The target was a PhnB-like domain-containing protein from Bacteroidota, or possibly one domain of it. Its site combined an exposed, partly hydrophobic loop, several neighbouring strand and helix residues, and a second loop rich in phenylalanine and glycine.

Target sequence: MTTTNIYLSFNGNCEEAFLFYKSVFGGEFNYLGYYRDMPSKEPLPAHIAAKVMHVGLPIGGETMLMGDDASPFFGGKQVITGTNVSIMITPDSEAEARRIFENLSAGGTIQQSLAVQFWGDLFGSFTDKFGIQWKIAFPMK

The starting design was an 88-residue helical minibinder: GRSFAERLVDFISDPDGRAKMVRFLAKMFVAMGVVKEISDEARDALEAALRELIERFRRNGGEGADEFDRFDFIQFIQPRVVRALRNQ

The two are predicted to dock like this:
Amino acid sequence: MTTTNIYLSFNGNCEEAFLFYKSVFGGEFNYLGYYRDMPSKEPLPAHIAAKVMHVGLPIGGETMLMGDDASPFFGGKQVITGTNVSIMITPDSEAEARRIFENLSAGGTIQQSLAVQFWGDLFGSFTDKFGIQWKIAFPMK
Amino acid sequence: GRSFAERLVDFISDPDGRAKMVRFLAKMFVAMGVVKEISDEARDALEAALRELIERFRRNGGEGADEFDRFDFIQFIQPRVVRALRNQ
């Protein structure tokens, strides 16, 4: 069975970002590993050792948020944020939609305030404080 | 300095380093859902995949090492482990 997950890369603040996402979505990380956890003959520079090699946070249903800190030491390229991808969340209730929008958009930039649109959905969109773009939609009765 | 691939292969060429990498990858792959559980079969598959990586790197003379990153490493190891366990 084909499955899909969301993989987010950061330039050093992945742990801060995922602690934030956990505070909004709840749950527990299924994995949180640092570069210092990867076996190595040579000592890692301290600023690399403390960064996230991989993290996974289940956020509902079958979907997981995953992430890392890109590191040139492990061949990774610096991450450049773009505007062409958004994560769409359809919460279970209007109350959850409003709560997630408020908390997740905090410190970010709102493109469209959460409001009932002409097509009947409660809808809003924003870039969070870590540069990730989100859309929240909940079909109103 | 040395590329990620060169440092990696040097580390896992030593049997103690390779054993440490097997333990690390086994734990990581279970947590990621790649394998069901840590087993002797999973550890043997990881060992075999790491040895194959070393062999390929040495046979190739290290050509292309600067283009090899940690995702390439995982994409080399993961399908080989999955295939080995499926053939059990």
């Amino acid at each position: 069975m084909t499955t899909t997950n969301i993989y987010l890369s950061f330039n050093g603040n992945c742990e801060e970002a995922f602690l934030f996402y956990k505070s909004v979505f709840g749950g527990e990380f299924n994995y949180l590993g640092y570069y210092r956890d990867m076996p190595s003959k040579e000592p890692l520079p301290a600023h690399i050792a403390a960064k996230v090699m991989h993290v996974g946070l289940p956020i509902g249903g079958e979907t997981m948020l995953m992430g890392d800190d890109a590191s040139p030491f492990f061949g990774g390229k610096q991450v450049i944020t773009g505007t062409n991808v958004s994560i769409m969340i359809t919460p279970d209730s209007e109350a959850e939609a409003r709560r997630i929008f408020e908390n997740l958009s905090a410190g970010g930039t709102i493109q469209q305030s959460l409001a009932v649109q002409f097509w009947g959905d409660l809808f809003g969109s924003f870039t969070d404080k870590f540069g990730i773009q989100w859309k929240i939609a909940f079909p109103m009765k | 300095g040395r590329s990620f691939a060169e440092r990696l292969v040097d580390f896992i060429s030593d049997p103690d380093g390779r054993a440490k990498m097997v333990r690390f990858l086994a734990k990581m792959f279970v947590a990621m859902g790649v394998v069901k559980e840590i087993s002797d079969e999973a550890r043997d598959a990881l060992e075999a995949a790491l040895r194959e990586l070393i062999e390929r790197f040495r046979r190739n003379g290290g050509e292309g090492a600067d283009e090899f990153d940690r995702f390439d490493f995982i994409q080399f190891i993961q399908p080989r482990v999955v295939r080995a366990l499926r053939n059990q």

All structures and binding outcomes here were computed, with a model's assessment of the interface standing in for measurement. Each candidate was compared with the reference, meaning the best design up to that point. Edited residues always belong to the binder.

## Candidate 1

Arg7 to Trp was paired with Phe71 to His. Arg7 had rested against target Phe73 and hydrogen-bonded to its backbone, while Phe71 lay on target Tyr7.

The pair was predicted to impair binding and was dropped. No reliable pose emerged, so any explanation is tentative, but tryptophan lacks arginine's flexible reach and histidine offers less hydrophobic surface than phenylalanine.

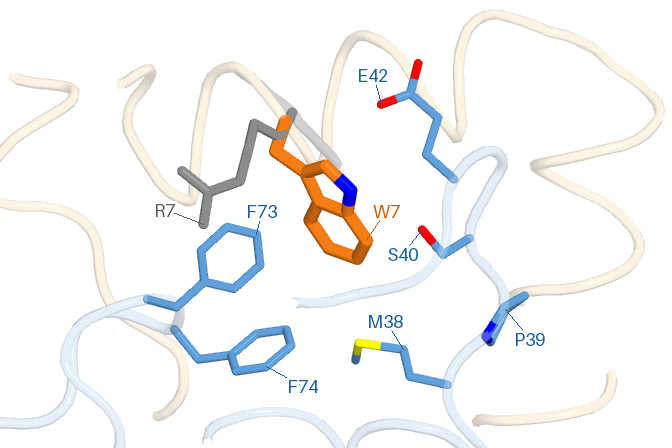
Arg7 to Trp near target Met38, Phe73 and Phe74, with the old side chain gray, the new one orange and target residues blue. The close-ups each come from a single predicted structure, whose polar contacts are dashed; some don't hold up in repeat predictions, and the text doesn't count them.

## Candidate 2

The only edit was Arg70 to His, in helix 4. The arginine had formed a salt bridge with target Asp68, hydrogen-bonded to target Tyr7, Tyr35 and the Met53 backbone, and touched target Phe74.

This candidate was superior by the score and became the reference. His70 gave up the salt bridge and the Tyr7 bond, but hydrogen-bonded to target Tyr35, Asp68 and the Met53 backbone, and also nestled against Met53. A compact ring probably satisfied these partners with less flexibility to lose than arginine.

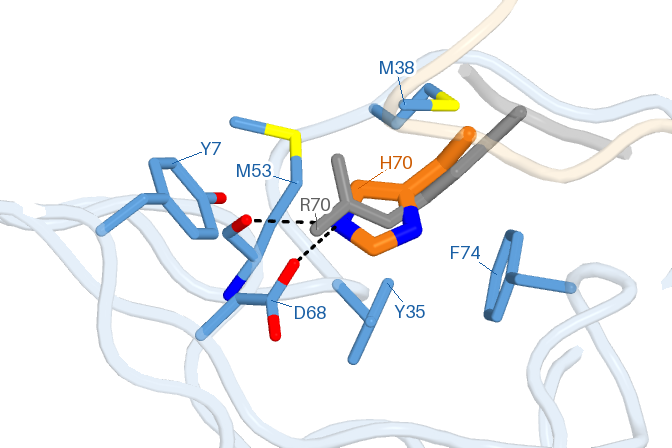
Arg70 to His among target Tyr35, Met53, Asp68 and Phe74.

## Candidate 3

Arg7 to Glu came with Phe24 to Asp. Arg7 had held the target Phe73 backbone, and Phe24, in helix 2, had covered target Asp37, Met38, Pro39 and Met53.

Predicted binding fell sharply, and the reference stayed. The binder could not be placed with confidence. Plausibly, glutamate could not donate arginine's hydrogen bond, while aspartate put a negative charge on a greasy patch beside target Asp37.

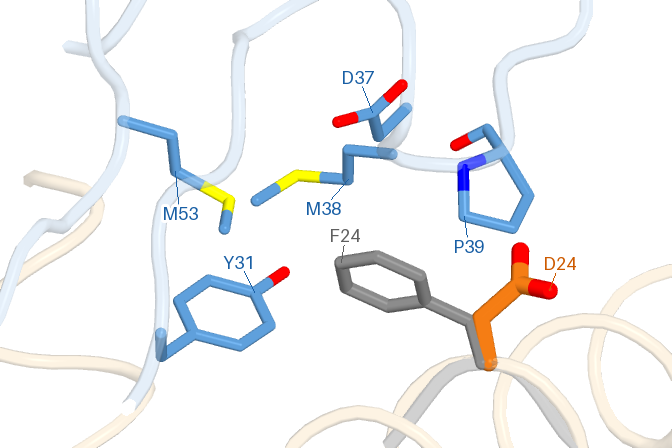
Phe24 to Asp, overlaid on the reference pose, with target Asp37, Met38, Pro39 and Met53.

## Candidate 4

Here the edits were Phe24 to Tyr, on that same patch, and Asp69 to Asn, in the binder loop touching target Gly75.

The score was essentially unchanged, so neither was kept. Tyr24 retained target Asp37, Met38 and Pro39 but lost Met53, and Asn69 stayed on Gly75. Salt bridges appeared from binder Asp10 and Glu67 to target Lys41 and Lys77, respectively, without net benefit. Both edits roughly preserved shape, which may explain the tolerance.

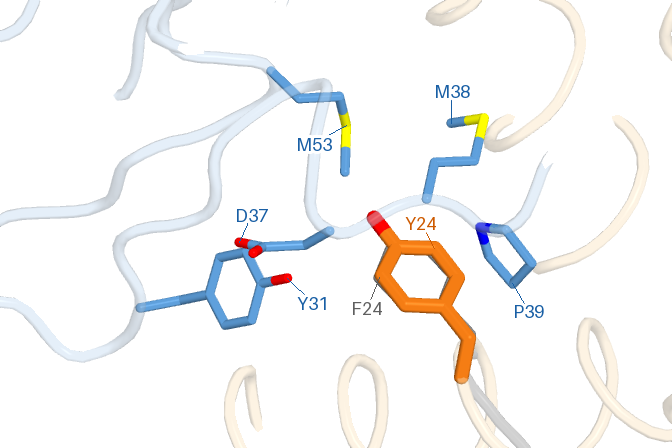
Phe24 to Tyr beside target Asp37, Met38, Pro39 and Met53.

## Candidate 5

Helix 2 received Met21 to Phe and Met28 to Phe. Met21 had touched target Pro39, and Met28 had fitted against target Tyr31, Met53 and His54.

The result was far inferior by the score and was discarded. With no trustworthy pose, I could only infer that one or both rigid rings failed to fit where methionine could bend.

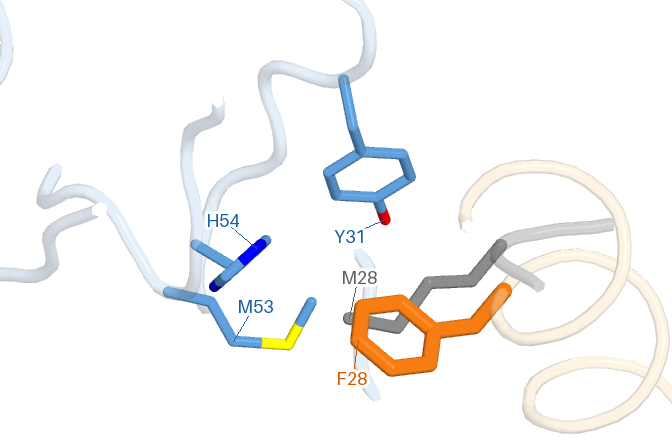
Met28 to Phe near target Tyr31, Met53 and His54.

## Candidate 6

Phe4 to Leu and Phe11 to Ser altered helix 1. Phe4 had leaned on target Phe74, and Phe11 on target Pro39, Ser40 and Lys41.

Together they were predicted to impair binding and were not retained. Leu4 still reached Phe74, but Ser11 traded its packing for a hydrogen bond to the target Lys41 backbone. Reduced hydrophobic cover at either position was a likely cost.

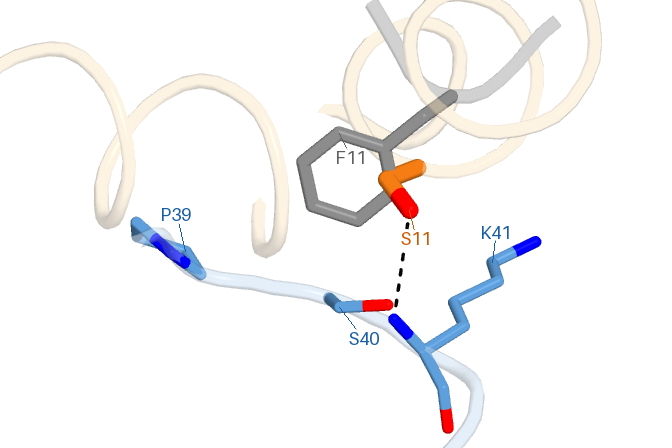
Phe11 to Ser beside target Pro39, Ser40 and Lys41.

## Candidate 7

This candidate combined Met21 to Leu, at target Pro39, with Phe71 to Ile, at target Tyr7.

It was inferior by the score, leaving the reference in place. Both new residues kept their partners, so the contacts did not explain the decline. Branched side chains may simply have fitted less closely.

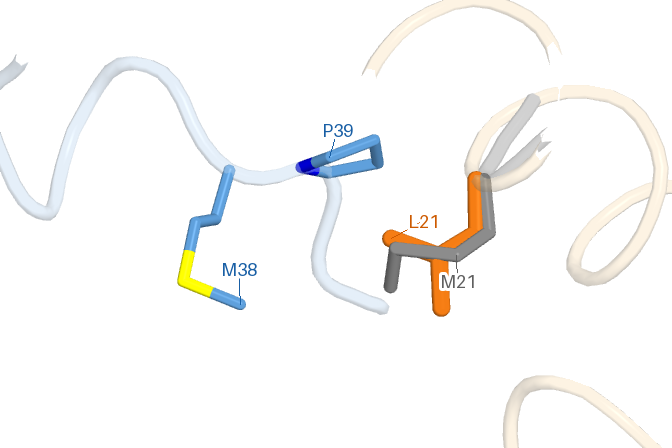
Met21 to Leu near target Met38 and Pro39.

## Candidate 8

Phe11 to Leu was tested alone, replacing the ring that lay along target Pro39, Ser40 and Lys41.

Predicted binding held level, and the reference kept Phe11. Leucine covered Pro39 and Ser40 but not Lys41, which formed a salt bridge with binder Asp10. Position 11 apparently did not require an aromatic ring if it remained hydrophobic.

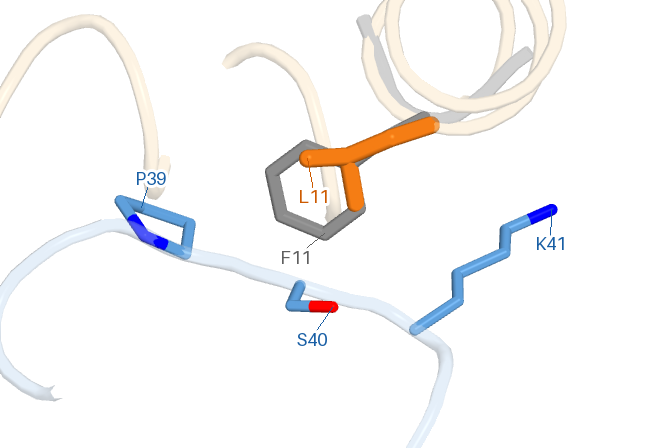
Phe11 to Leu alongside target Pro39, Ser40 and Lys41.

## Candidate 9

Two loop edits came together, Lys36 to Pro and Asp69 to Ser. Lys36 had no lasting target contact, whereas Asp69 sat against target Gly75.

They were predicted to improve binding, and both entered the reference. Ser69 remained on Gly75, Pro36 stayed clear of the target, and binder Phe4 picked up target Met38. Proline may have stiffened its loop, or a small neutral residue may have suited the glycine backbone, but the effects could not be separated.

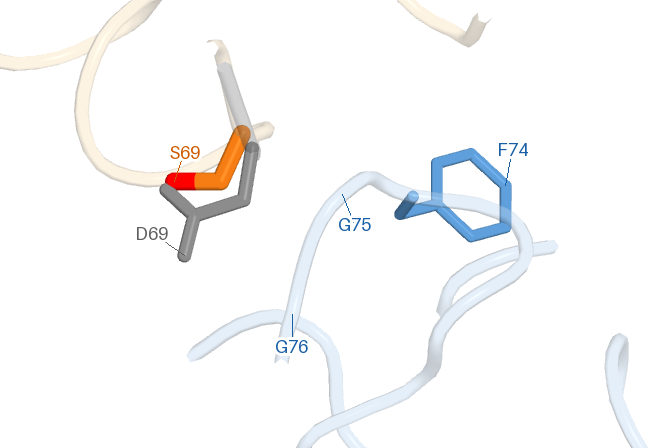
Asp69 to Ser next to target Phe74, Gly75 and Gly76.

## Candidate 10

Phe4 to Ile accompanied Met28 to Tyr. Phe4 had spanned target Met38 and Phe74, and Met28 had met target Tyr31, Met53 and His54.

By the score this was much inferior, and it was set aside without a dependable pose. As in candidate 5, a ring at position 28 coincided with a steep drop, suggesting crowding, although Ile4 could also have contributed.

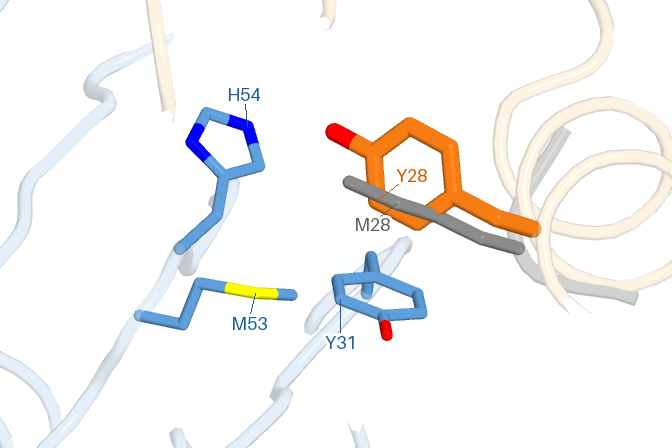
Met28 to Tyr near target Tyr31, Met53 and His54.

## Candidate 11

The edits were Arg56 to Glu in helix 3 and Ile74 to Leu in helix 4. Neither original residue had consistently touched the target.

The candidate proved superior by the score, and both edits were carried forward. The new residues made no steady target contact either, leaving the gain unexplained at the interface. Leucine's greater helix propensity or the altered surface charge might have helped indirectly.

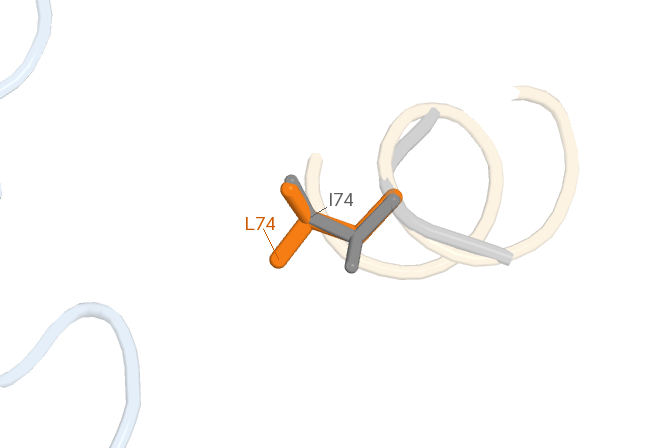
Ile74 to Leu, with no target residue close enough to draw.

## Candidate 12

Ala31 to Glu was combined with Ser69 to Gly. Ala31 had only grazed target Asn30 and Tyr31, while Ser69 rested on target Gly75.

These edits were predicted to impair binding and went no further. Glu31 settled against target Tyr31, but Gly69 merely brushed target Phe74 and Gly75, and binder Asp10 lost its salt bridge to target Lys41. A looser loop or the added charge could have been responsible.

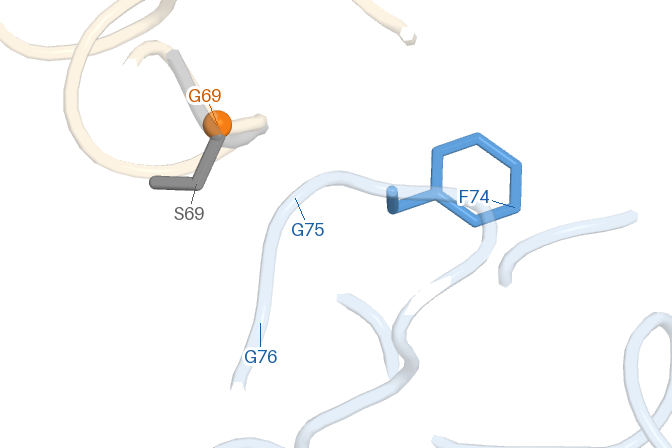
Ser69 to Gly beside target Phe74, Gly75 and Gly76.

## Candidate 13

A single edit, Phe68 to Leu, changed a loop residue that scarcely reached target Phe74 and Gly75.

The score hardly moved, and Phe68 stayed. Leucine was equally peripheral, suggesting that the ring itself added little to the interface.

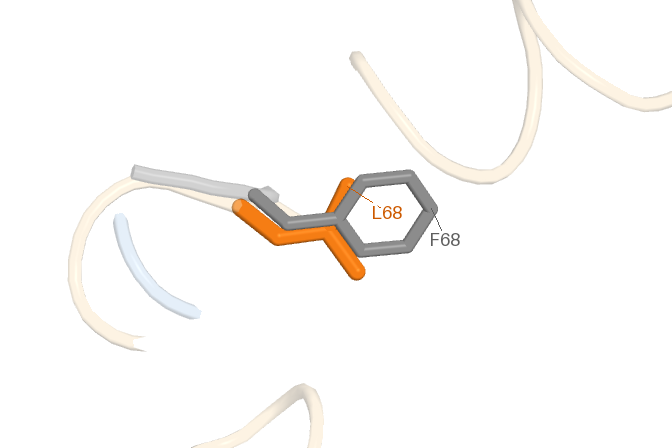
Phe68 to Leu, with no target residue within drawing range.

## Candidate 14

Ala42 to Val, in helix 3 and without steady target contact, was paired with Ser69 to Asp, at target Gly75.

The pair was inferior by the score and was dropped. Asp69 still touched Gly75 and Val42 stayed off the target, but binder His70 lost its packing against target Phe74. This fitted a preference for serine over aspartate, though valine's poor helix propensity offered another explanation.

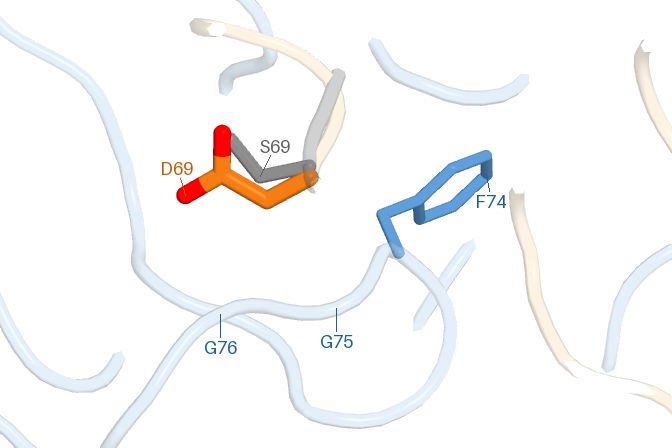
Ser69 to Asp near target Phe74, Gly75 and Gly76.

## Candidate 15

Met32 to Glu and Phe68 to Glu introduced two acids. Met32 had lain against target Tyr31 and His54, while Phe68 skimmed target Phe74 and Gly75.

The combination was predicted to impair binding severely, so the reference stood. Glu32 kept both partners and hydrogen-bonded to His54, while Glu68 only just reached target Lys77. Binder Arg7 exchanged its bond to the target Phe73 backbone for a salt bridge with target Glu42, and binder Asp10 and Ser69 lost their respective holds on target Lys41 and Gly75. The new polar contacts probably could not repay burying charge and disturbing the loop contacts.

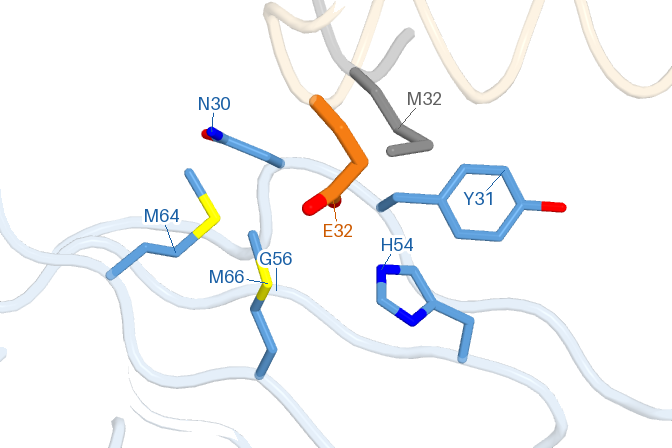
Met32 to Glu near target Asn30, Tyr31 and His54.

## Candidate 16

Phe11 to Glu came with Phe24 to Met. The rings had covered target Pro39 to Lys41, and target Asp37 to Pro39 plus Met53, respectively.

This candidate was inferior by the score and was not adopted. Glu11 kept its partners and bonded to the target Lys41 backbone, but Met24 no longer reached target Asp37. Binder Met28 lost target Met53, and the salt bridge from binder Asp10 disappeared. As with Ser11, a hydrogen bond seemed poor compensation for reduced hydrophobic surface.

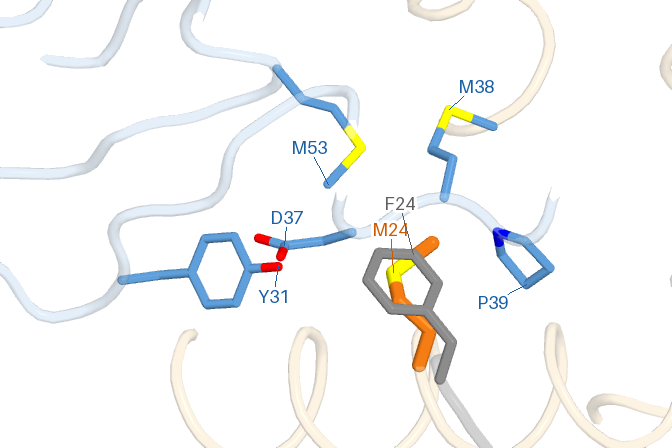
Phe24 to Met among target Asp37, Met38, Pro39 and Met53.

## The final design

The best design was candidate 11, carrying Lys36 to Pro, Arg56 to Glu, Asp69 to Ser, Arg70 to His and Ile74 to Leu. It was far superior to the start by the score, with a confidently predicted interface.

Final sequence: GRSFAERLVDFISDPDGRAKMVRFLAKMFVAMGVVPEISDEARDALEAALRELIEEFRRNGGEGADEFSHFDFLQFIQPRVVRALRNQ

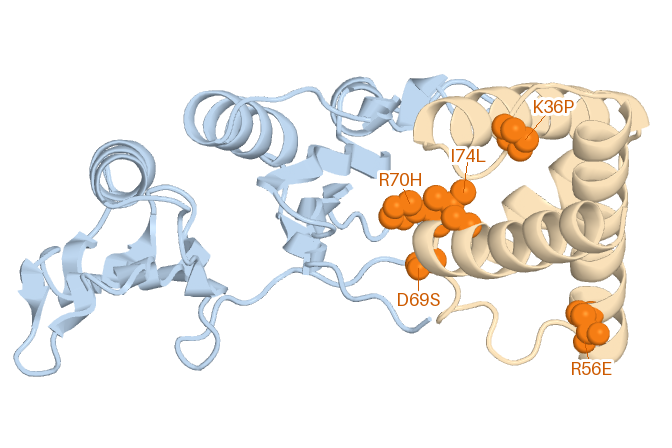
The final complex, with the target pale blue, the binder pale orange and side chains differing from the start as orange spheres.

The predictions favored histidine at binder position 70, bonding to target Tyr35, Asp68 and the Met53 backbone. This was the only gain isolated to one edit. Around it, they favored small, neutral Ser69 against target Gly75 and Phe71 against target Tyr7.

Elsewhere, the favored surface was mostly hydrophobic: an aromatic residue at 24 over target Met38 and Pro39, phenylalanine or leucine at 11, Phe4 on target Met38 and Phe74, and flexible methionines at 21, 28 and 32. Binder Arg7 on the target Phe73 backbone and Asp10 at target Lys41 supplied polar contacts.

Although the evidence came from paired edits, the predictions argued against rings at 28, acids at 24 or 32, polar residues at 11 and replacing Arg7. In general, they favored preserving close hydrophobic packing over trading it for another hydrogen bond.